The target is a DUF6894 family protein from an unclassified Bosea.

Target sequence: MARFFIDSSDGETPFLDEEGLDLPDPEAARRAALAGLPDMAADRIPNGDRREFVVRVRDHDGRSLYCATMVLTGGWCTDGQDPAEHVFSPRPR

Starting minibinder sequence: MKELEEELRKLERAIKALKNQFYIVMRALEMGLVSEESAKRYFKKTEKEYISLIEKIEKVIEELKKQ

Predicted structure:
């Protein structure tokens, strides 16, 4: 057991965790931080074409151990340009 | 007036930041990663912060009504 501090940001106001959570190891802290990311995003429809959701794990010395970013990007597709094409087009054999 | 409106906006963002922390701790508890005791201590601290922010918002709203 050690104390880990999980900071978060939804692109508006970041939160610096000063209380911390008692967790078995850094992997448990990583899992705890990641588990909250989907809820942060689902709570609000983004009011633009770009939003970043960030979590950061720190140890008791303030050292950053793990960071994760989830990014929403959107854009109108223009004639002849489709940024999603690489995902939805079948590859030739 | 402008200063009061900006203060209210900052307070609303601070509340959302606390809600994001609730998601993190709630999911960690559900996943069995953190003990109930550790989670309760965390929620007790964030509850105090939430109440403080609500009180500040009430004061700003009262000042806006005077204008």
């Amino acid at each position: 057991m050690a104390r880990f501090f999980i900071d978060s940001s939804d692109g508006e106001t970041p939160f610096l965790d000063e209380e911390g959570l008692d967790l078995p190891d850094p992997e448990a802290a990583r899992r705890a931080a990641l588990a909250g990311l989907p809820d942060m995003a689902a709570d609000r429809i983004p009011n633009g074409d770009r939003r970043e959701f960030v979590v950061r794990v720190r140890d008791h010395d303030g050292r950053s151990l793990y960071c994760a970013t989830m990014v929403l990007t959107g854009g109108w597709c223009t004639d002849g340009q489709d940024p999603a094409e690489h995902v939805f087009s079948p590859r030739p054999r | 007036m402008k200063e009061l409106e900006e203060e209210l906006r900052k307070l609303e963002r601070a509340i959302k930041a606390l809600k994001n922390q609730f998601y993190i701790v709630m999911r960690a508890l559900e996943m069995g990663l953190v003990s109930e005791e550790s989670a309760k201590r965390y929620f007790k601290k964030t509850e105090k912060e939430y109440i403080s922010l609500i009180e500040k918002i009430e004061k700003v709203i009262e000042e806006l009504k005077k204008q």

Every structure and binding outcome here comes from prediction rather than measurement.

What does K16N/N20K do, swapping a lysine and an asparagine in the binder's first helix?

Result: Predicted binding is far weaker. In the starting design, binder Lys16 forms salt bridges with target Asp10 and Asp43, while binder Asn20 hydrogen-bonds to target Asp10 and rests against Met40. The variant cannot be placed reliably on the target, so there are no new contacts to examine, and neither substitution can be blamed alone.

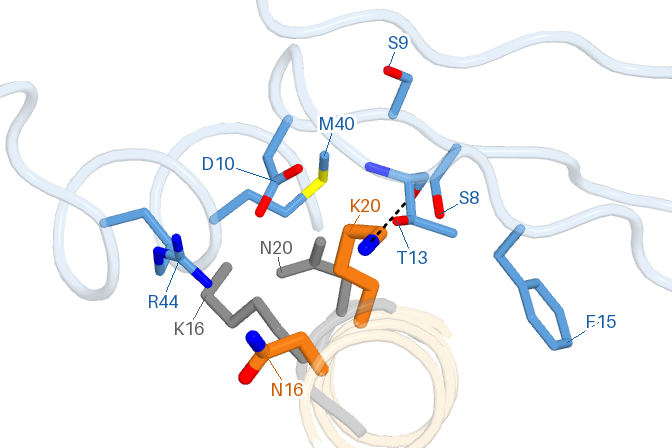
K16N/N20K near target Asp10, Met40 and Arg44, with old side chains in gray, new ones in orange and target residues in blue. Dashes in these pictures mark polar contacts in a single prediction; only those that persist from model to model count as bonds in the text.

How does R41A, in the second helix, affect the design?

Result: The variant is less likely to bind, by the model. Binder Arg41 forms salt bridges with target Glu19 and Asp22, despite the target's like-charged Arg3 nearby. Alanine makes no lasting contact, and binder Ser38 also loses its hydrogen bond to the backbone of target Asp22. Binder Lys45 picks up a salt bridge to target Glu19, but apparently cannot make up the difference.

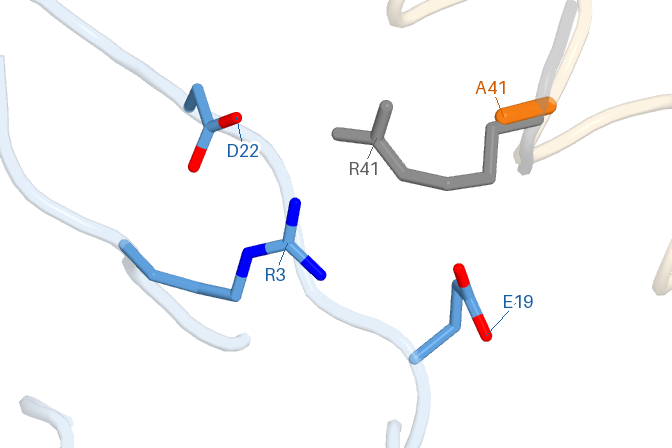
R41A beside target Arg3, Glu19 and Asp22.

What happens when L33D puts a negative charge in the loop between the helices?

Result: Predicted binding is about the same. Binder Leu33 lies against target Ala28, Arg31 and Ala32. The aspartate instead touches target Pro24 and Ala28 and forms a salt bridge with Arg31, which may offset lost packing on target Ala32 and a lost hydrogen bond from binder Tyr42 to target Asp17. The substitution is not kept.

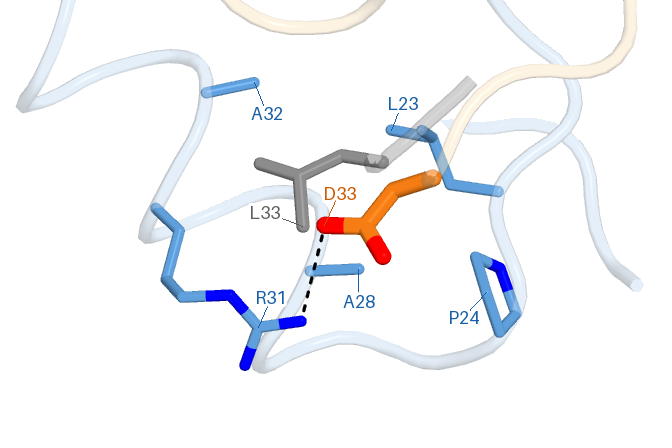
L33D with target Pro24, Ala28, Arg31 and Ala32.

And Y23Q, which trades an aromatic ring for an amide in the first helix?

Result: The model finds binding about as likely as before, and tyrosine stays. Binder Tyr23 covers target Asp39, Met40 and Asp43 and hydrogen-bonds to Asp43. Glutamine packs only against Asp39 but preserves that hydrogen bond, suggesting that a polar group can stand in for the ring here.

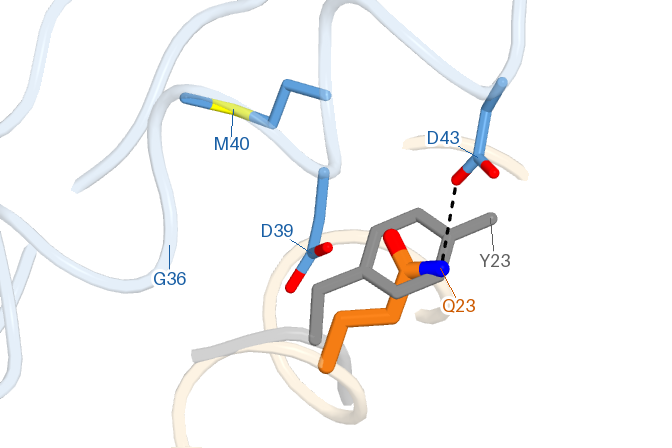
Y23Q facing target Asp39, Met40 and Asp43.

What comes of R27F/R41H, replacing an arginine in each helix?

Result: By the model, this variant is far less likely to bind. Binder Arg27 pairs with target Asp39, and binder Arg41 with target Glu19 and Asp22. Phenylalanine is uncharged and histidine mostly so, which plausibly suits this acidic surface poorly. The variant yields no dependable docked structure, and the two effects cannot be separated.

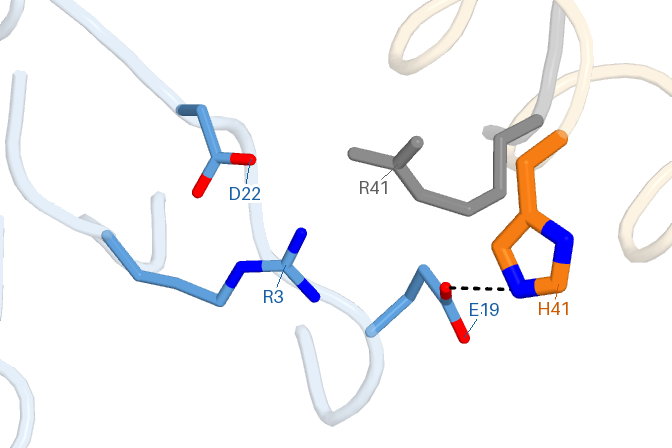
The R41H substitution near target Arg3, Glu19 and Asp22.

What is the effect of Q21N, which shortens a first-helix side chain by one carbon?

Result: Predicted binding becomes much weaker. Binder Gln21 hydrogen-bonds to the backbone of Ile6 and to Ser8, both on a target strand, and leans on target Phe15. Asparagine retains only the Phe15 contact. It carries the same amide, so the likely problem is that it cannot reach the strand.

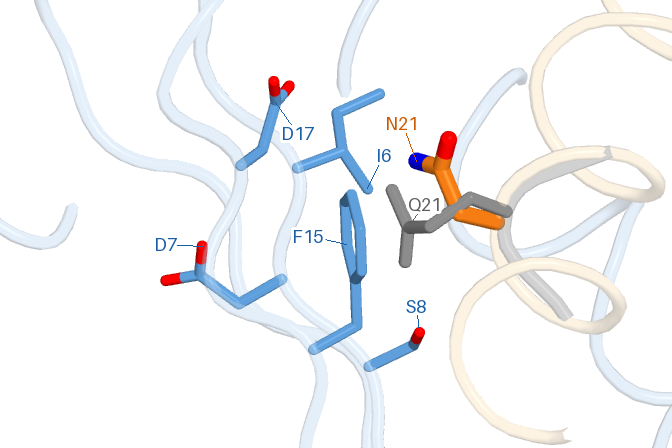
Q21N alongside target Ile6, Ser8 and Phe15.

How does the binder fare with A14L, a larger hydrophobic side chain earlier in that helix?

Result: Predicted binding is essentially unchanged. Binder Ala14 has no consistent contact with the target, and leucine only grazes target Thr13, probably burying too little surface to matter. Alanine stays.

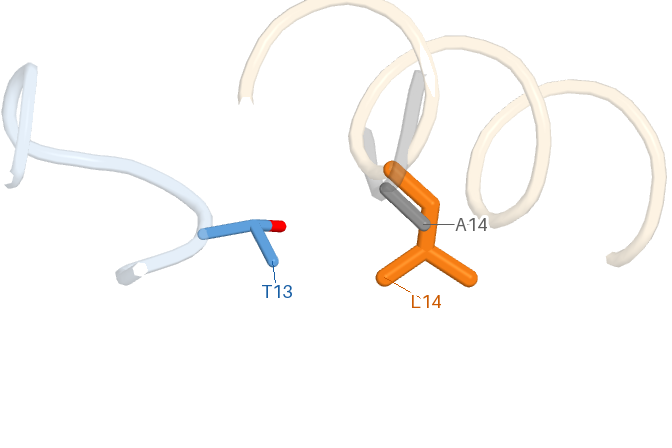
A14L next to target Thr13.

What about R27K, exchanging one positive side chain for another late in the first helix?

Result: The variant is about equally likely to bind, by the model, and is not carried forward. Lysine keeps the arginine's packing against target Ala35 but loses its salt bridge to target Asp39. That bridge therefore seems dispensable, at least while a long, positive side chain remains.

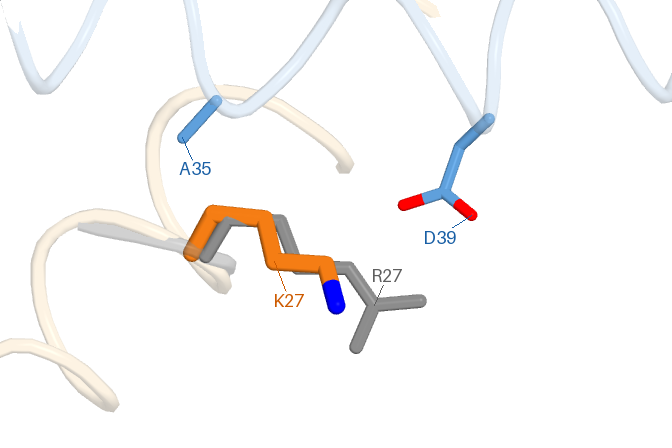
R27K with target Ala35 and Asp39.

What does K16W/V25F do by adding two aromatic side chains to the first helix?

Result: Predicted binding is weaker. Binder Trp16 lies against target Asp43 and Arg44 without the lysine's salt bridges, and binder Phe25 touches target Leu21 just as valine does. Binder Lys19, Ala28 and Leu33 each lose some packing. The added bulk may disturb the fit, though either substitution could be responsible.

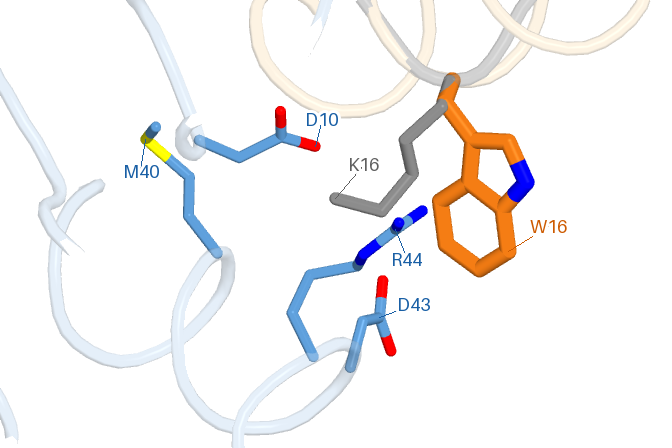
The K16W substitution among target Asp10, Asp43 and Arg44.

How does Q21V, a small hydrophobic replacement in the first helix, compare with the best design so far?

Result: The model makes it less likely to bind. Valine still meets target Phe15, but its side chain cannot form glutamine's hydrogen bonds to target Ile6 and Ser8, which again points to those bonds as important. Binder Tyr23 also loses contact with target Met40. The contacts do not explain why valine costs less than asparagine.

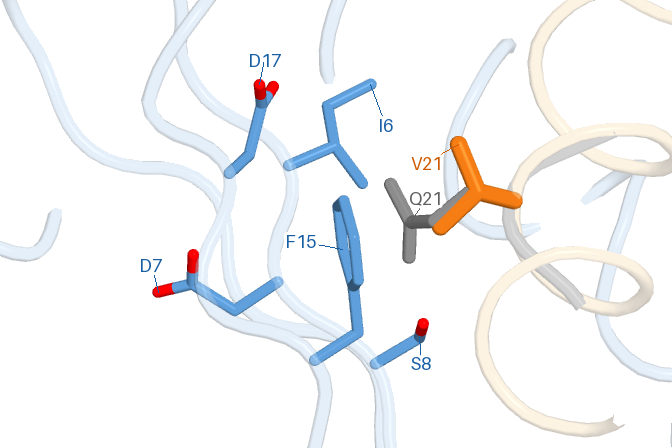
Q21V beside target Ile6, Ser8 and Phe15.

What follows from K16I/Q21F, which makes two polar first-helix positions hydrophobic?

Result: Predicted binding is far weaker, and no trustworthy arrangement of the complex emerges. Isoleucine cannot pair with target Asp10 and Asp43 as lysine does, and phenylalanine cannot supply glutamine's hydrogen bonds to the target strand. This fits the other losses at binder position 21, although the pair does not isolate that substitution.

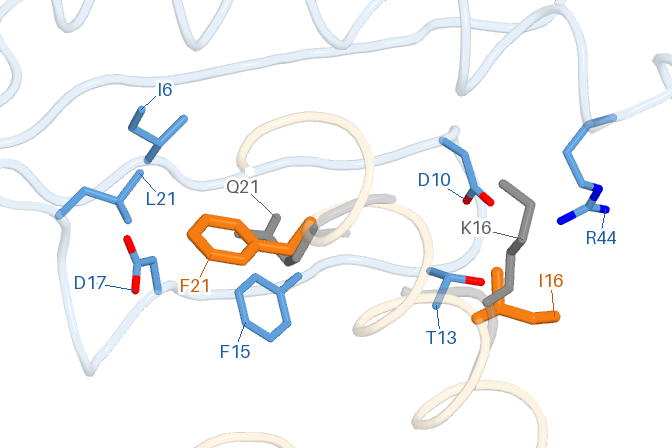
K16I/Q21F with target Ile6, Asp10, Phe15 and Arg44.

What if Y23K/R41K places a lysine in each helix?

Result: Binding is less likely, by the model. Binder Lys23 hydrogen-bonds to the backbone of target Asp39 and forms a salt bridge with target Asp43, but lacks tyrosine's contact with Met40. Binder Lys41 merely brushes target Glu19, without either of arginine's salt bridges. Given R41A, that loss is a plausible contributor. The starting sequence is still the best design so far.

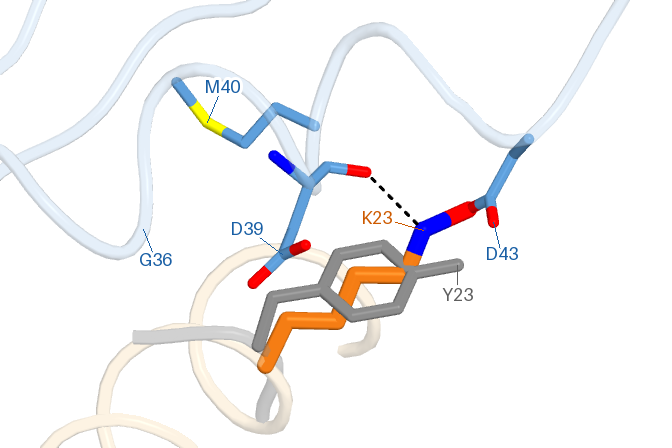
The Y23K substitution near target Asp39, Met40 and Asp43.

Where does K16Q lead, replacing a first-helix charge with a neutral amide?

Result: Predicted binding is stronger, and this becomes the best design so far. Binder Gln16 hydrogen-bonds to target Asp43 in place of lysine's salt bridges to Asp10 and Asp43. Elsewhere, binder Arg13 gains a salt bridge to target Glu12, while binder Lys19 loses its packing against target Asp43 but keeps the charge pairing. One possible reason for the gain is that a neutral, polar side chain sits more comfortably beside target Arg44.

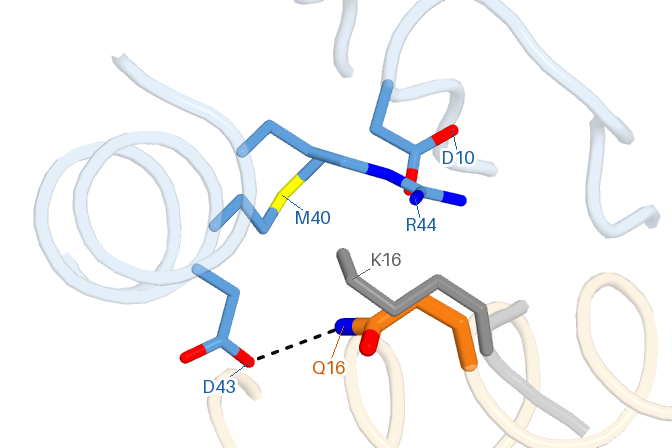
K16Q among target Asp10, Asp43 and Arg44.

With Gln16 carried forward, what does K19N/I24T do in the same helix?

Result: This variant is much less likely to bind, by the model. Binder Asn19 loses lysine's salt bridge to target Asp43, and the bridge from binder Arg13 to target Glu12 also disappears. Binder Thr24 still touches target Ile6, but is smaller and more polar than isoleucine. Lost charge pairing and a poorer hydrophobic fit could both contribute.

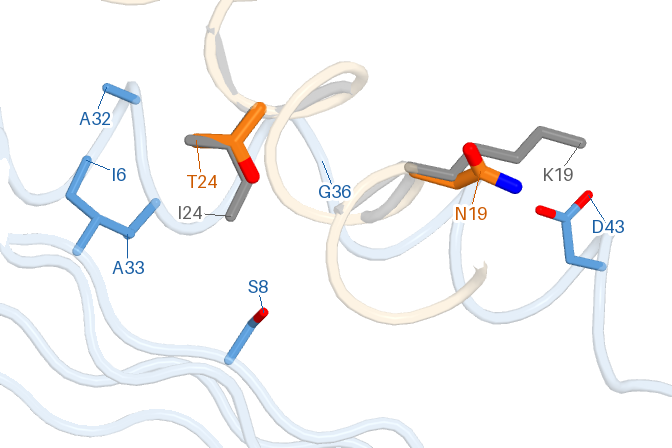
K19N/I24T with target Ile6, Ala32 and Asp43.

How does A17V, a modest enlargement in the first helix, play out?

Result: Predicted binding is weaker than for the best design so far. Binder Ala17 sits against target Phe15, and valine reaches target Thr13 as well. However, binder Leu18 loses contact with Phe15, and binder Gln21 loses its hydrogen bond to the backbone of target Ile6. The branched side chain may prop the helix away from these partners.

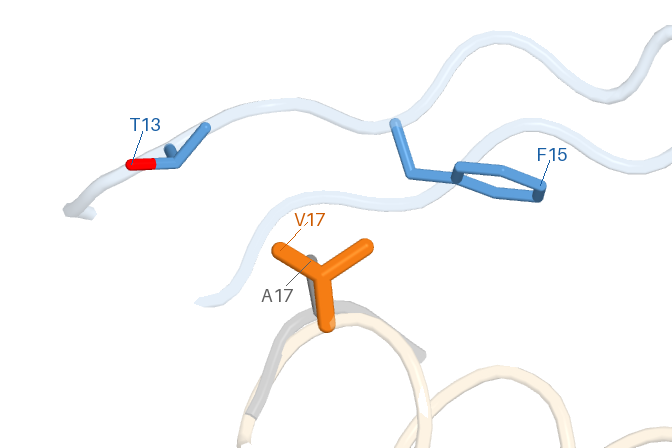
A17V against target Thr13 and Phe15.

What happens with E12Q/Y23F, which removes a charge and a hydroxyl from the first helix?

Result: The model rates binding as less likely. Neither glutamate nor glutamine at binder position 12 holds a stable contact here. Binder Phe23 packs against target Asp39, Met40 and Asp43 but lacks tyrosine's hydrogen bond to Asp43. Since Y23Q keeps that bond and is tolerated, the missing hydroxyl is a reasonable suspect, though E12Q may also play a part.

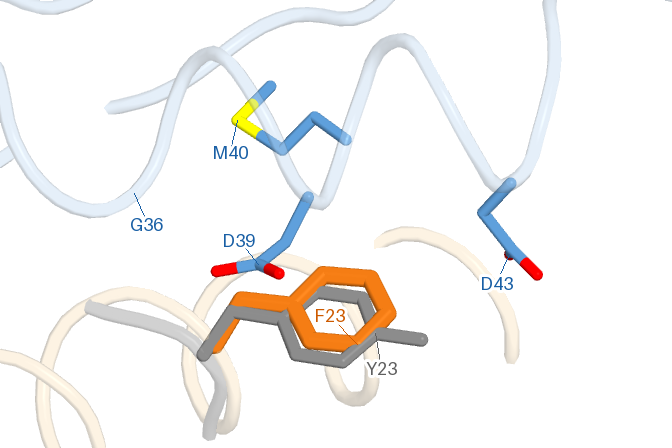
The Y23F substitution facing target Asp39, Met40 and Asp43.

What does R13G/A14K do at two neighbouring first-helix positions?

Result: The variant is more likely to bind, by the model, and both substitutions are kept. Binder Gly13 gives up arginine's packing and salt bridge with target Glu12 and only skims target Thr13 and Arg44. Binder Lys14 makes faint contact with Thr13, where alanine has no steady partner. Meanwhile, target Arg44 gains a salt bridge with the binder's own Glu12 and packing from binder Gln16. The benefit may thus be indirect, and neither substitution can take sole credit.

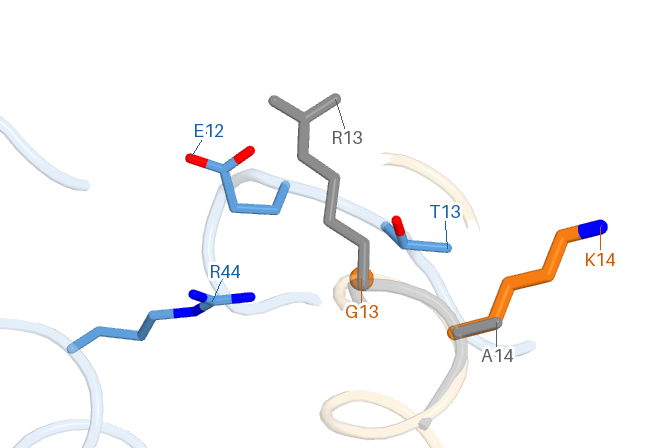
R13G/A14K near target Glu12, Thr13 and Arg44.

The best design overall carries R13G/A14K/K16Q. Its predicted binding is stronger than that of the starting design, with moderate confidence in the modelled interface.

Final sequence: MKELEEELRKLEGKIQALKNQFYIVMRALEMGLVSEESAKRYFKKTEKEYISLIEKIEKVIEELKKQ

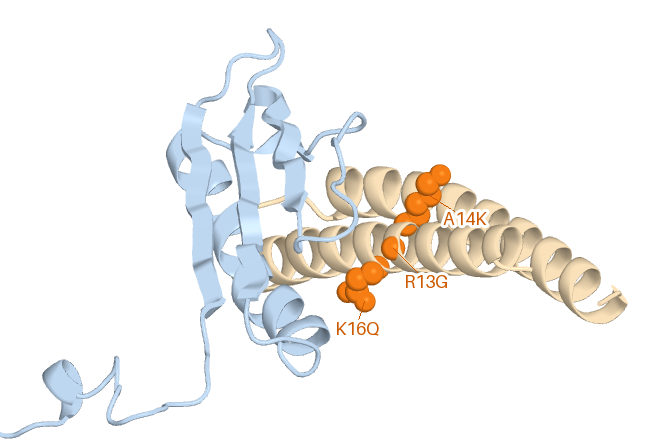
The final complex, with the target in pale blue, the binder in pale orange and side chains that differ from the start as orange spheres.

What does this target want from a binder? The predictions favor polar side chains with enough reach to meet their partners. The clearest cases are binder Gln21, which hydrogen-bonds to the target strand at Ile6 and Ser8, and binder Arg41, which pairs with target Glu19 and Asp22. Near target Asp43 and Arg44, they favor glutamine over lysine at binder position 16 and, more tentatively, a hydrogen-bond donor such as tyrosine or glutamine at 23. Binder Gly13 and Lys14 are favored as a pair, possibly because they let binder Glu12 engage target Arg44.

The predictions also favor a small alanine at binder position 17, against target Phe15. Keeping binder Lys19, Asn20, Ile24 and Val25 looks prudent, although that evidence comes only from paired substitutions. There is more freedom at binder positions 27 and 33, which accept lysine and aspartate respectively. By the model, the things to avoid in the binder are shortening Gln21 or making it hydrophobic, giving up the salt bridges of Arg41, and adding bulk at position 17 or aromatic rings at 16 and 25 together.